# Side chain by side chain: a minibinder for an NrdR family regulator

The surface this binder covers is largely helical and rich in arginine, with a hydrophobic patch alongside. It belongs to an NrdR family transcriptional regulator from Methylobacteriaceae, and the binder is an 87-residue miniprotein. Every structure and binding outcome here is a computer prediction, not a measurement.

Target sequence: MICPKCSSDTRVIDSRPHEDDSGVIRRRRECVACGHRFVTQEGTINIAGMRAKRRRAQAAYLARLDPAVKAARVAASNLRRDAKTEAGETGRPLVEVLRAWNLPPAASSSQRSPA

Starting binder: SREEVRRIFELLREVLPNQPFSDDELEDIFEDALSYFPGNSLEIIFDEDGTVVYILTVIEDGRRFTLRVVAGPEGIVPEAEFREEPQ

Each mutant is built on the running best, initially the starting binder, and compared with it.

## F21D/A71E

Should we expect F21D/A71E to improve the binder? No, expect a steep decline. Binder loop residue F21 rests against target R80, while A71 in strand 3 grazes target R54. The mutant cannot be placed reliably. Acids might seem suited to arginines, but losing the aromatic ring may cost more than they offer.

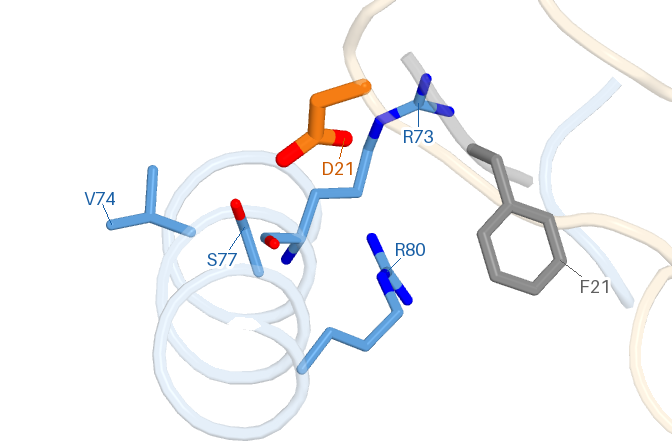
F21D on the earlier pose near target R73, S77 and R80, with the old side chain gray, the new orange and the target blue. In every panel, a dashed line is a polar contact in that particular model; the text counts only contacts that most of the models share.

## E25R/E27K

What does E25R/E27K do to predicted affinity? It lowers it sharply. In binder helix 2, E25 and E27 form salt bridges with target R80 and R51, respectively. Reversing their charges probably turns attraction into repulsion, and no convincing pose emerges.

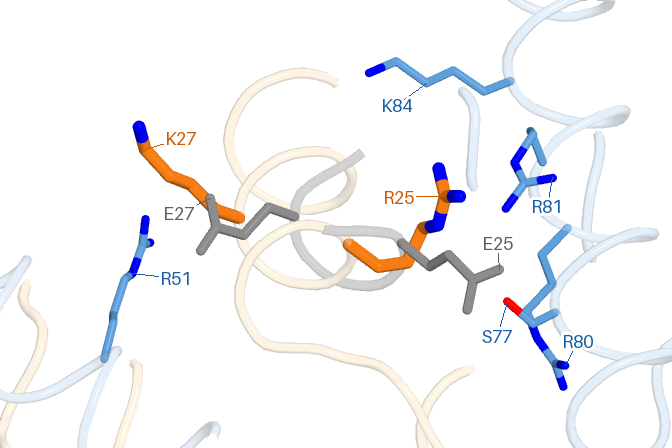
E25R/E27K near target R51, S77 and R80.

## R7H/N18V

Is it true that R7H/N18V should bind about as well as the running best? No, it is predicted to bind worse. In binder helix 1, R7's salt bridge to target E96 becomes a hydrogen bond from histidine. In the following loop, valine cannot keep N18's hydrogen bond to target N102. Either loss could matter.

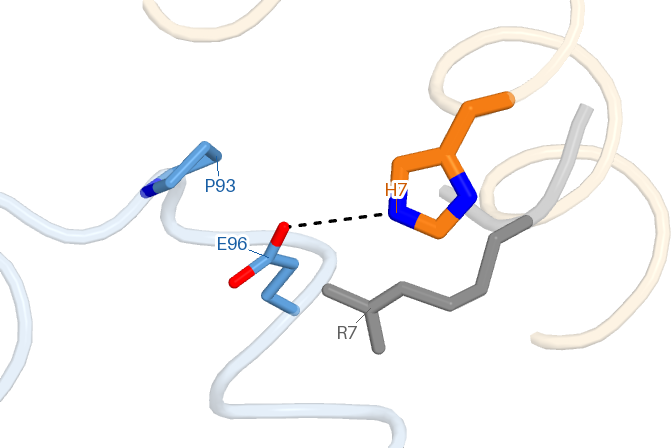
R7H beside target P93 and E96.

## E74K/G75A

Does E74K/G75A weaken predicted binding? Yes, it does. Binder loop residue E74 lies against target Y61, and G75 brushes target R73. Neither replacement holds a lasting contact, and lysine may be unwelcome on so positive a surface.

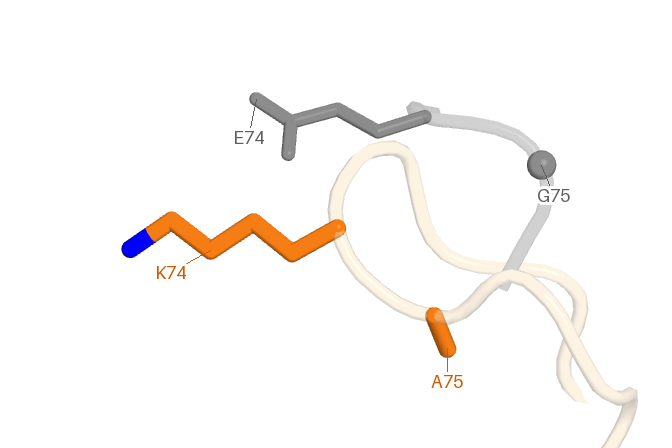
E74K/G75A with the old binder overlaid on the new pose, and no target residue close enough to draw.

## I8M/V52A

Should I8M/V52A improve binding? No, expect no meaningful change. In binder helix 1, methionine keeps I8's contact with target P93 but loses target V95. In strand 2, alanine still reaches target R54, as V52 does. Both positions seem to tolerate these nonpolar alternatives.

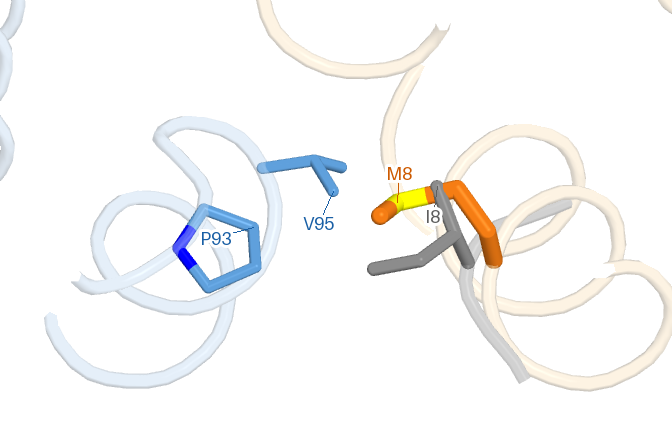
I8M beside target P93 and V95.

## L12Q/D32S

How does L12Q/D32S affect predicted affinity? It cuts it heavily. L12 in binder helix 1 touches target V95, while D32 in helix 2 sits against target L94 and hydrogen-bonds to its backbone. The mutant has no dependable pose, perhaps because glutamine suits the greasy patch poorly or serine is too short.

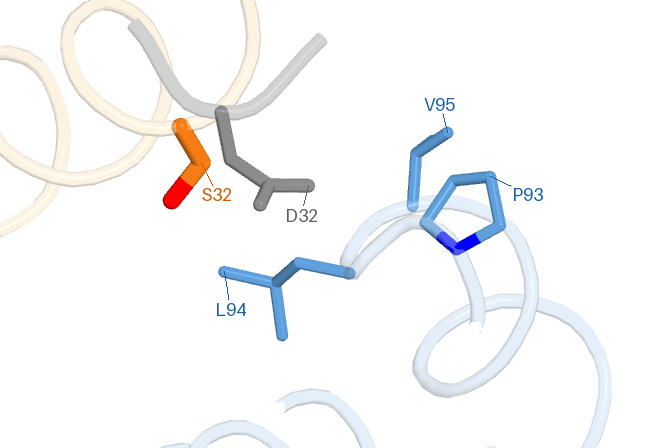
D32S on the earlier pose, near target P93, L94 and V95.

## N18G/E74D

True or false: N18G/E74D and the running best should bind about equally? True, the prediction is a tie. These binder loop replacements give up N18's hydrogen bond to target N102, but D74 stays on target Y61 and adds a backbone hydrogen bond to target R73. The N18 bond looks dispensable, at least in this pairing.

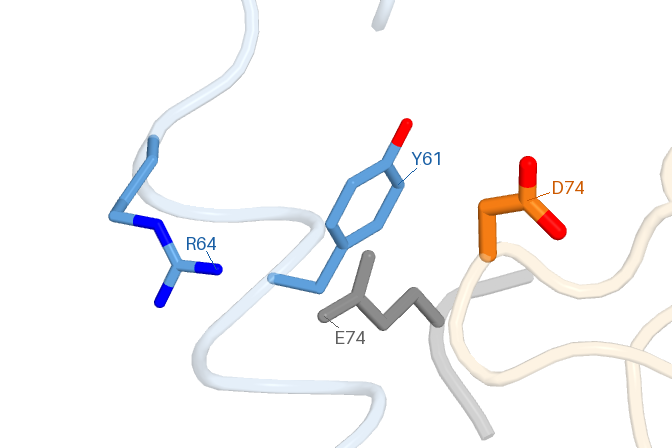
E74D beside target Y61 and R64.

## L12I/Q19Y/A71F

Is L12I/Q19Y/A71F predicted to weaken binding? Yes. Binder I12 keeps target V95, and F71 only skims target R54. The clearest change is in the binder loop, where Q19 hydrogen-bonds to target R80 but tyrosine turns to target L79 and N102. Those new contacts may not repay the loss.

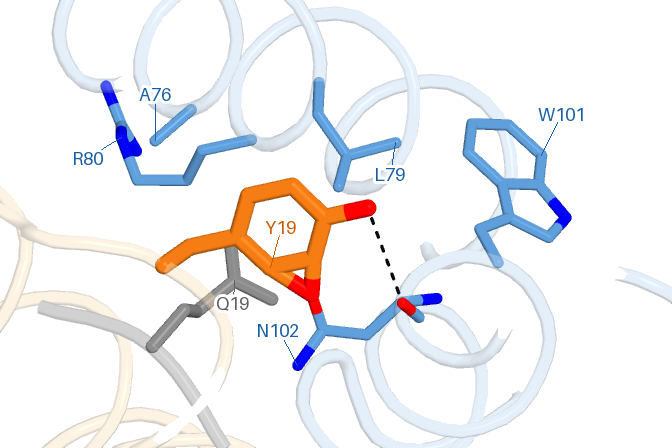
Q19Y near target L79, R80 and N102.

## E48W/T51D

Would E48W/T51D give a better binder? No, expect about the same. Tryptophan removes binder loop residue E48's salt bridges to target R26 and R28 while still touching target V39. Binder position 51, in strand 2, remains marginal to target R54. Those salt bridges apparently contribute little.

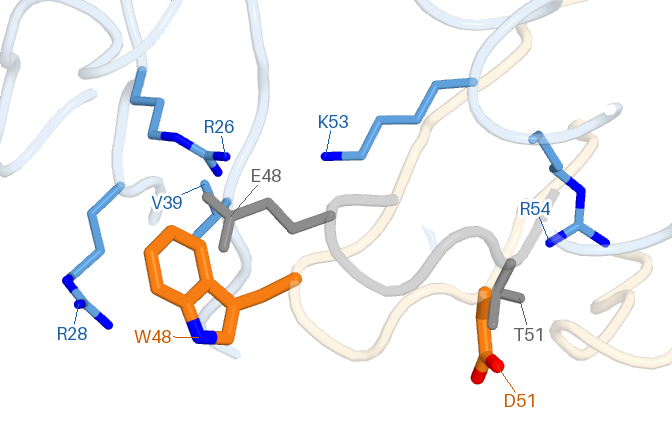
E48W/T51D near target R26, R28, V39 and R54.

## R7N/D23W/E27W

What happens to predicted affinity with R7N/D23W/E27W? It falls. Binder R7, D23 and E27 lose their salt bridges to target E96, R54 and R51, respectively. In helix 2, W23 still leans on target R54 and W27 finds target I45 and I47, but bulk seems a poor substitute for matched charges.

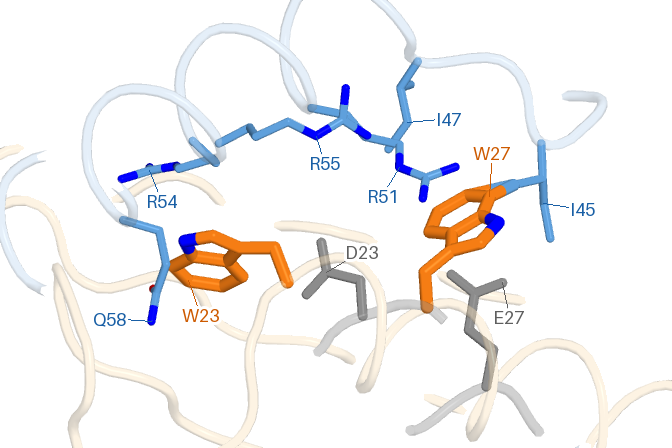
D23W/E27W near target I45, I47, R51 and R54.

## D23E/F46L/R68I

Is D23E/F46L/R68I an even match for the running best? No, predicted binding is weaker. Binder E23 retains the salt bridge to target R54, and L46 in strand 1 still meets target M50. In strand 3, I68 loses only a glancing touch with target K5. The contacts do not explain this decline.

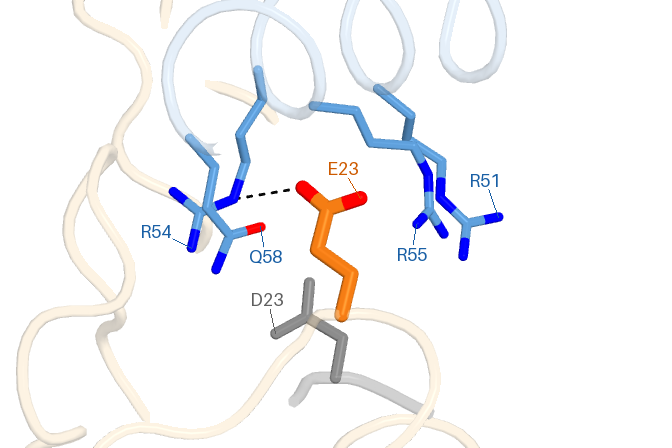
D23E near target R51, R54 and Q58.

## P20H/F21W/D47R

Does P20H/F21W/D47R weaken binding? No, it is predicted to strengthen it. In the binder loop, H20 keeps proline's contact with target R73 and backbone hydrogen bond to target R80, while adding a hydrogen bond to R73 and contact with target Y61. W21 extends beyond F21's reach to touch target L98 as well as R80.

Binder position 47, in strand 1, makes no stable target contact before or after. The larger loop rings are the likely source of the gain, though neither is tested alone. This mutant becomes the running best.

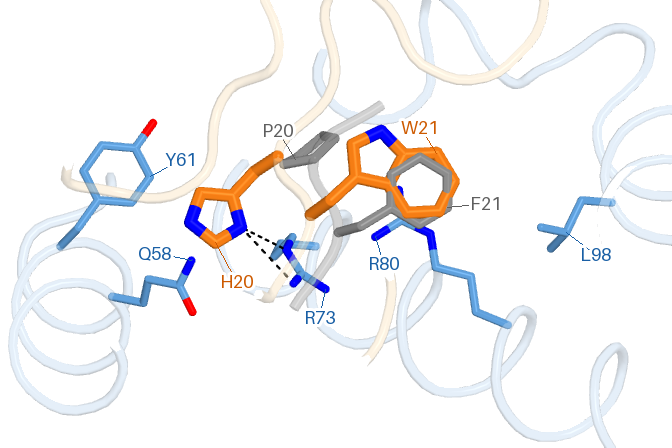
P20H/F21W among target Y61, R73, R80 and L98.

## L11F/E25P/F46M

If we introduce L11F/E25P/F46M, should binding improve? No, expect a large drop, with no trustworthy pose. Binder L11 nestles against target V95, E96 and R99, and F46 covers target M50, R51 and R54. Proline removes binder E25's charge, now paired with target R73 and R80, and may also distort helix 2. Any of these could be responsible.

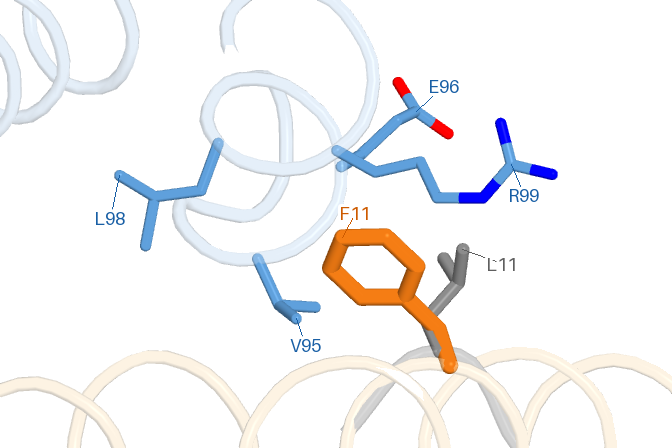
L11F on the earlier pose, near target V95, E96 and R99.

## Q19L/E25H

What does Q19L/E25H do to predicted affinity? It reduces it. Binder L19 touches target R80 without glutamine's hydrogen bond. H25 contacts target S77, R80 and R81 but lacks glutamate's salt bridges. The pose moves, and binder W21 leaves target R80 and L98, suggesting that the original polar contacts help seat the loop.

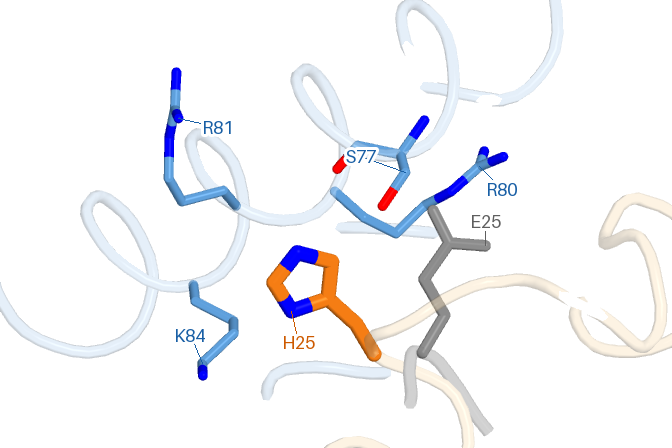
E25H near target S77, R80 and R81, with the old binder overlaid on the new pose.

## V15E/I29L

Is it true that V15E/I29L should bind about like the running best? No, it is predicted to bind better. In binder helix 1, E15 keeps valine's contacts with target V95 and R99 and adds a salt bridge to R99. Glutamate plausibly suits this border, offering a carbon stem to the patch and a charge to the arginine.

In binder helix 2, L29 stays on target L94 and trades I29's contact with target L98 for V95. Either replacement could supply the gain, and both carry forward into the new running best.

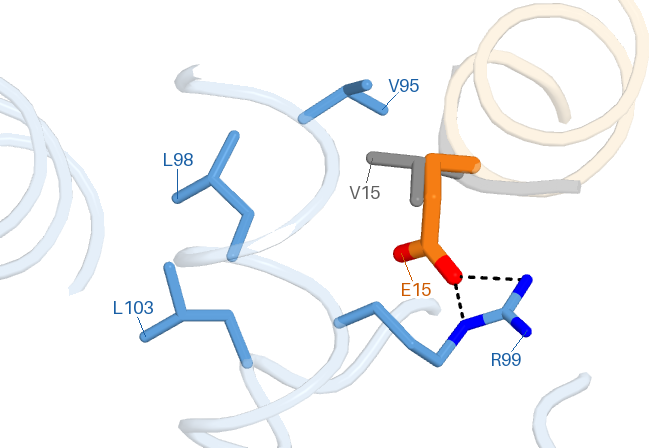
V15E beside target V95, L98 and R99.

## L29K/A71V/G75F

Does L29K/A71V/G75F weaken predicted binding? Yes, severely, leaving no credible pose. Binder A71 and G75 only graze the target around R54, whereas L29 sits on target L94 and V95. Putting a charge on that hydrophobic patch is the likeliest problem, though added bulk could contribute.

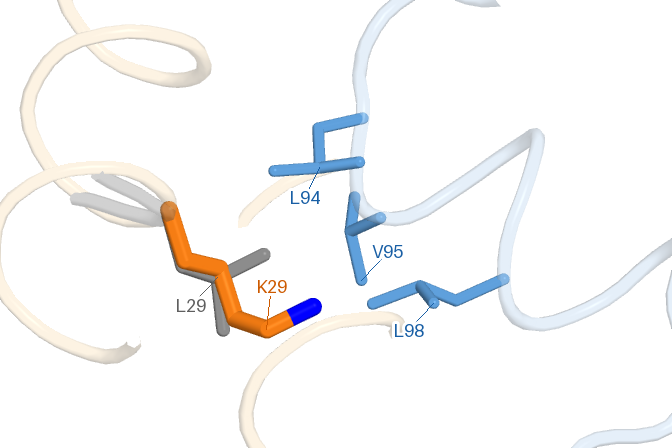
L29K on the earlier pose, near target L94, V95 and L98.

## Q19F/A71W

Can we expect Q19F/A71W to help? No, expect much weaker binding. Binder F19 moves onto target L98, abandoning Q19's hydrogen bond to target R80, while W71 hardly engages the target. The binder shifts, and its E25 loses the salt bridge to target R73. The bulky rings may disturb how it sits.

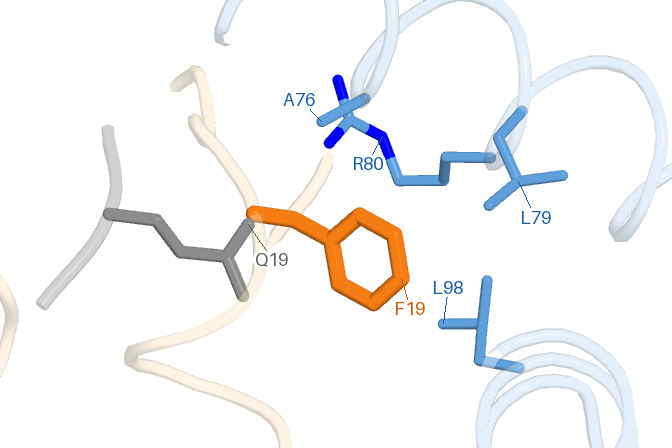
Q19F near target L79, R80 and L98, with the old binder overlaid on the new pose.

## Q19A/H20Y

How does Q19A/H20Y change predicted affinity? It lowers it. Binder A19 loses glutamine's contacts with target R80 and P105. Y20 hydrogen-bonds to target Q58 instead of R73 and leaves target Y61, while binder E25 loses its salt bridge to R73. The loop's polar network appears to suffer.

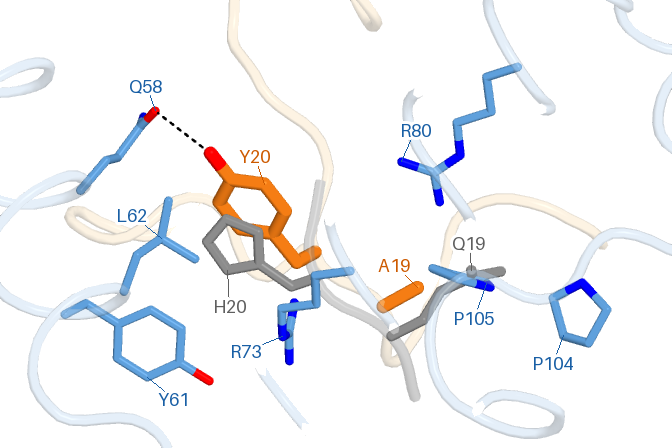
Q19A/H20Y near target Q58, Y61, R73, R80 and P105.

## E27N/L29K

True or false: E27N/L29K should match the running best? False, it is predicted to bind far worse and has no reliable pose. In binder helix 2, asparagine removes the charge paired with target R51, and lysine replaces the leucine on target L94 and V95. This echoes the earlier L29K mutant, again without isolating that replacement.

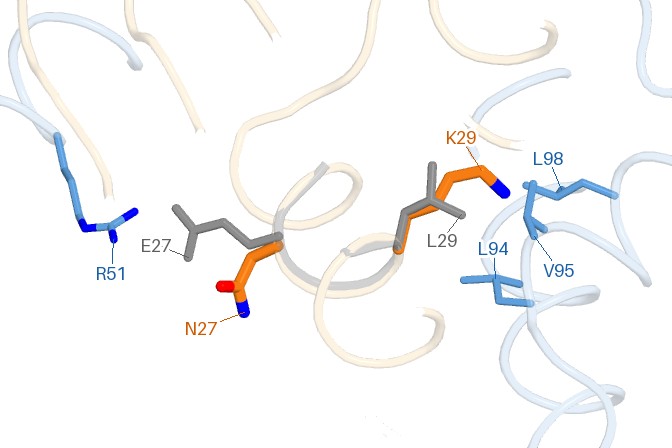
E27N/L29K on the earlier pose, near target R51, L94 and V95.

## What this target wants

The best design overall carries V15E/P20H/F21W/I29L/D47R. It is predicted to bind far better than the starting binder, with a confidently modelled interface.

Final binder: SREEVRRIFELLREELPNQHWSDDELEDLFEDALSYFPGNSLEIIFREDGTVVYILTVIEDGRRFTLRVVAGPEGIVPEAEFREEPQ

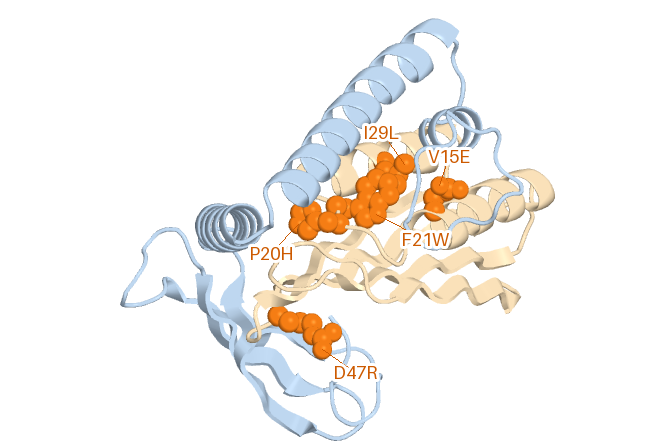
The final complex, with the target pale blue, the binder pale orange and side chains changed from the start as orange spheres.

Most evidence comes from combined replacements, so individual preferences are inferences. The predictions favor nonpolar side chains at binder positions 8, 11, 12 and 29 over the target's P93–V95 patch. Around its rim, they favor binder D32 at the backbone of target L94, binder R7 opposite target E96 and binder E15 opposite target R99.

Along the basic helices, they favor acids at binder positions 23, 25 and 27, facing target R54, R73/R80 and R51, respectively. Binder F46 covers target M50, and an acid at binder position 74 lies against target Y61. In the binder loop, Q19, H20 and W21 surround target R80 with hydrogen bonds and aromatic surface.

The predictions argue against positive charge at binder positions 25, 27, 29 and 74, and against trading the central salt bridges for bulk. Every mutant that replaces binder Q19 or A71 also fares worse, so both are best left alone. Binder positions 48 and 51 appear to leave more room for change.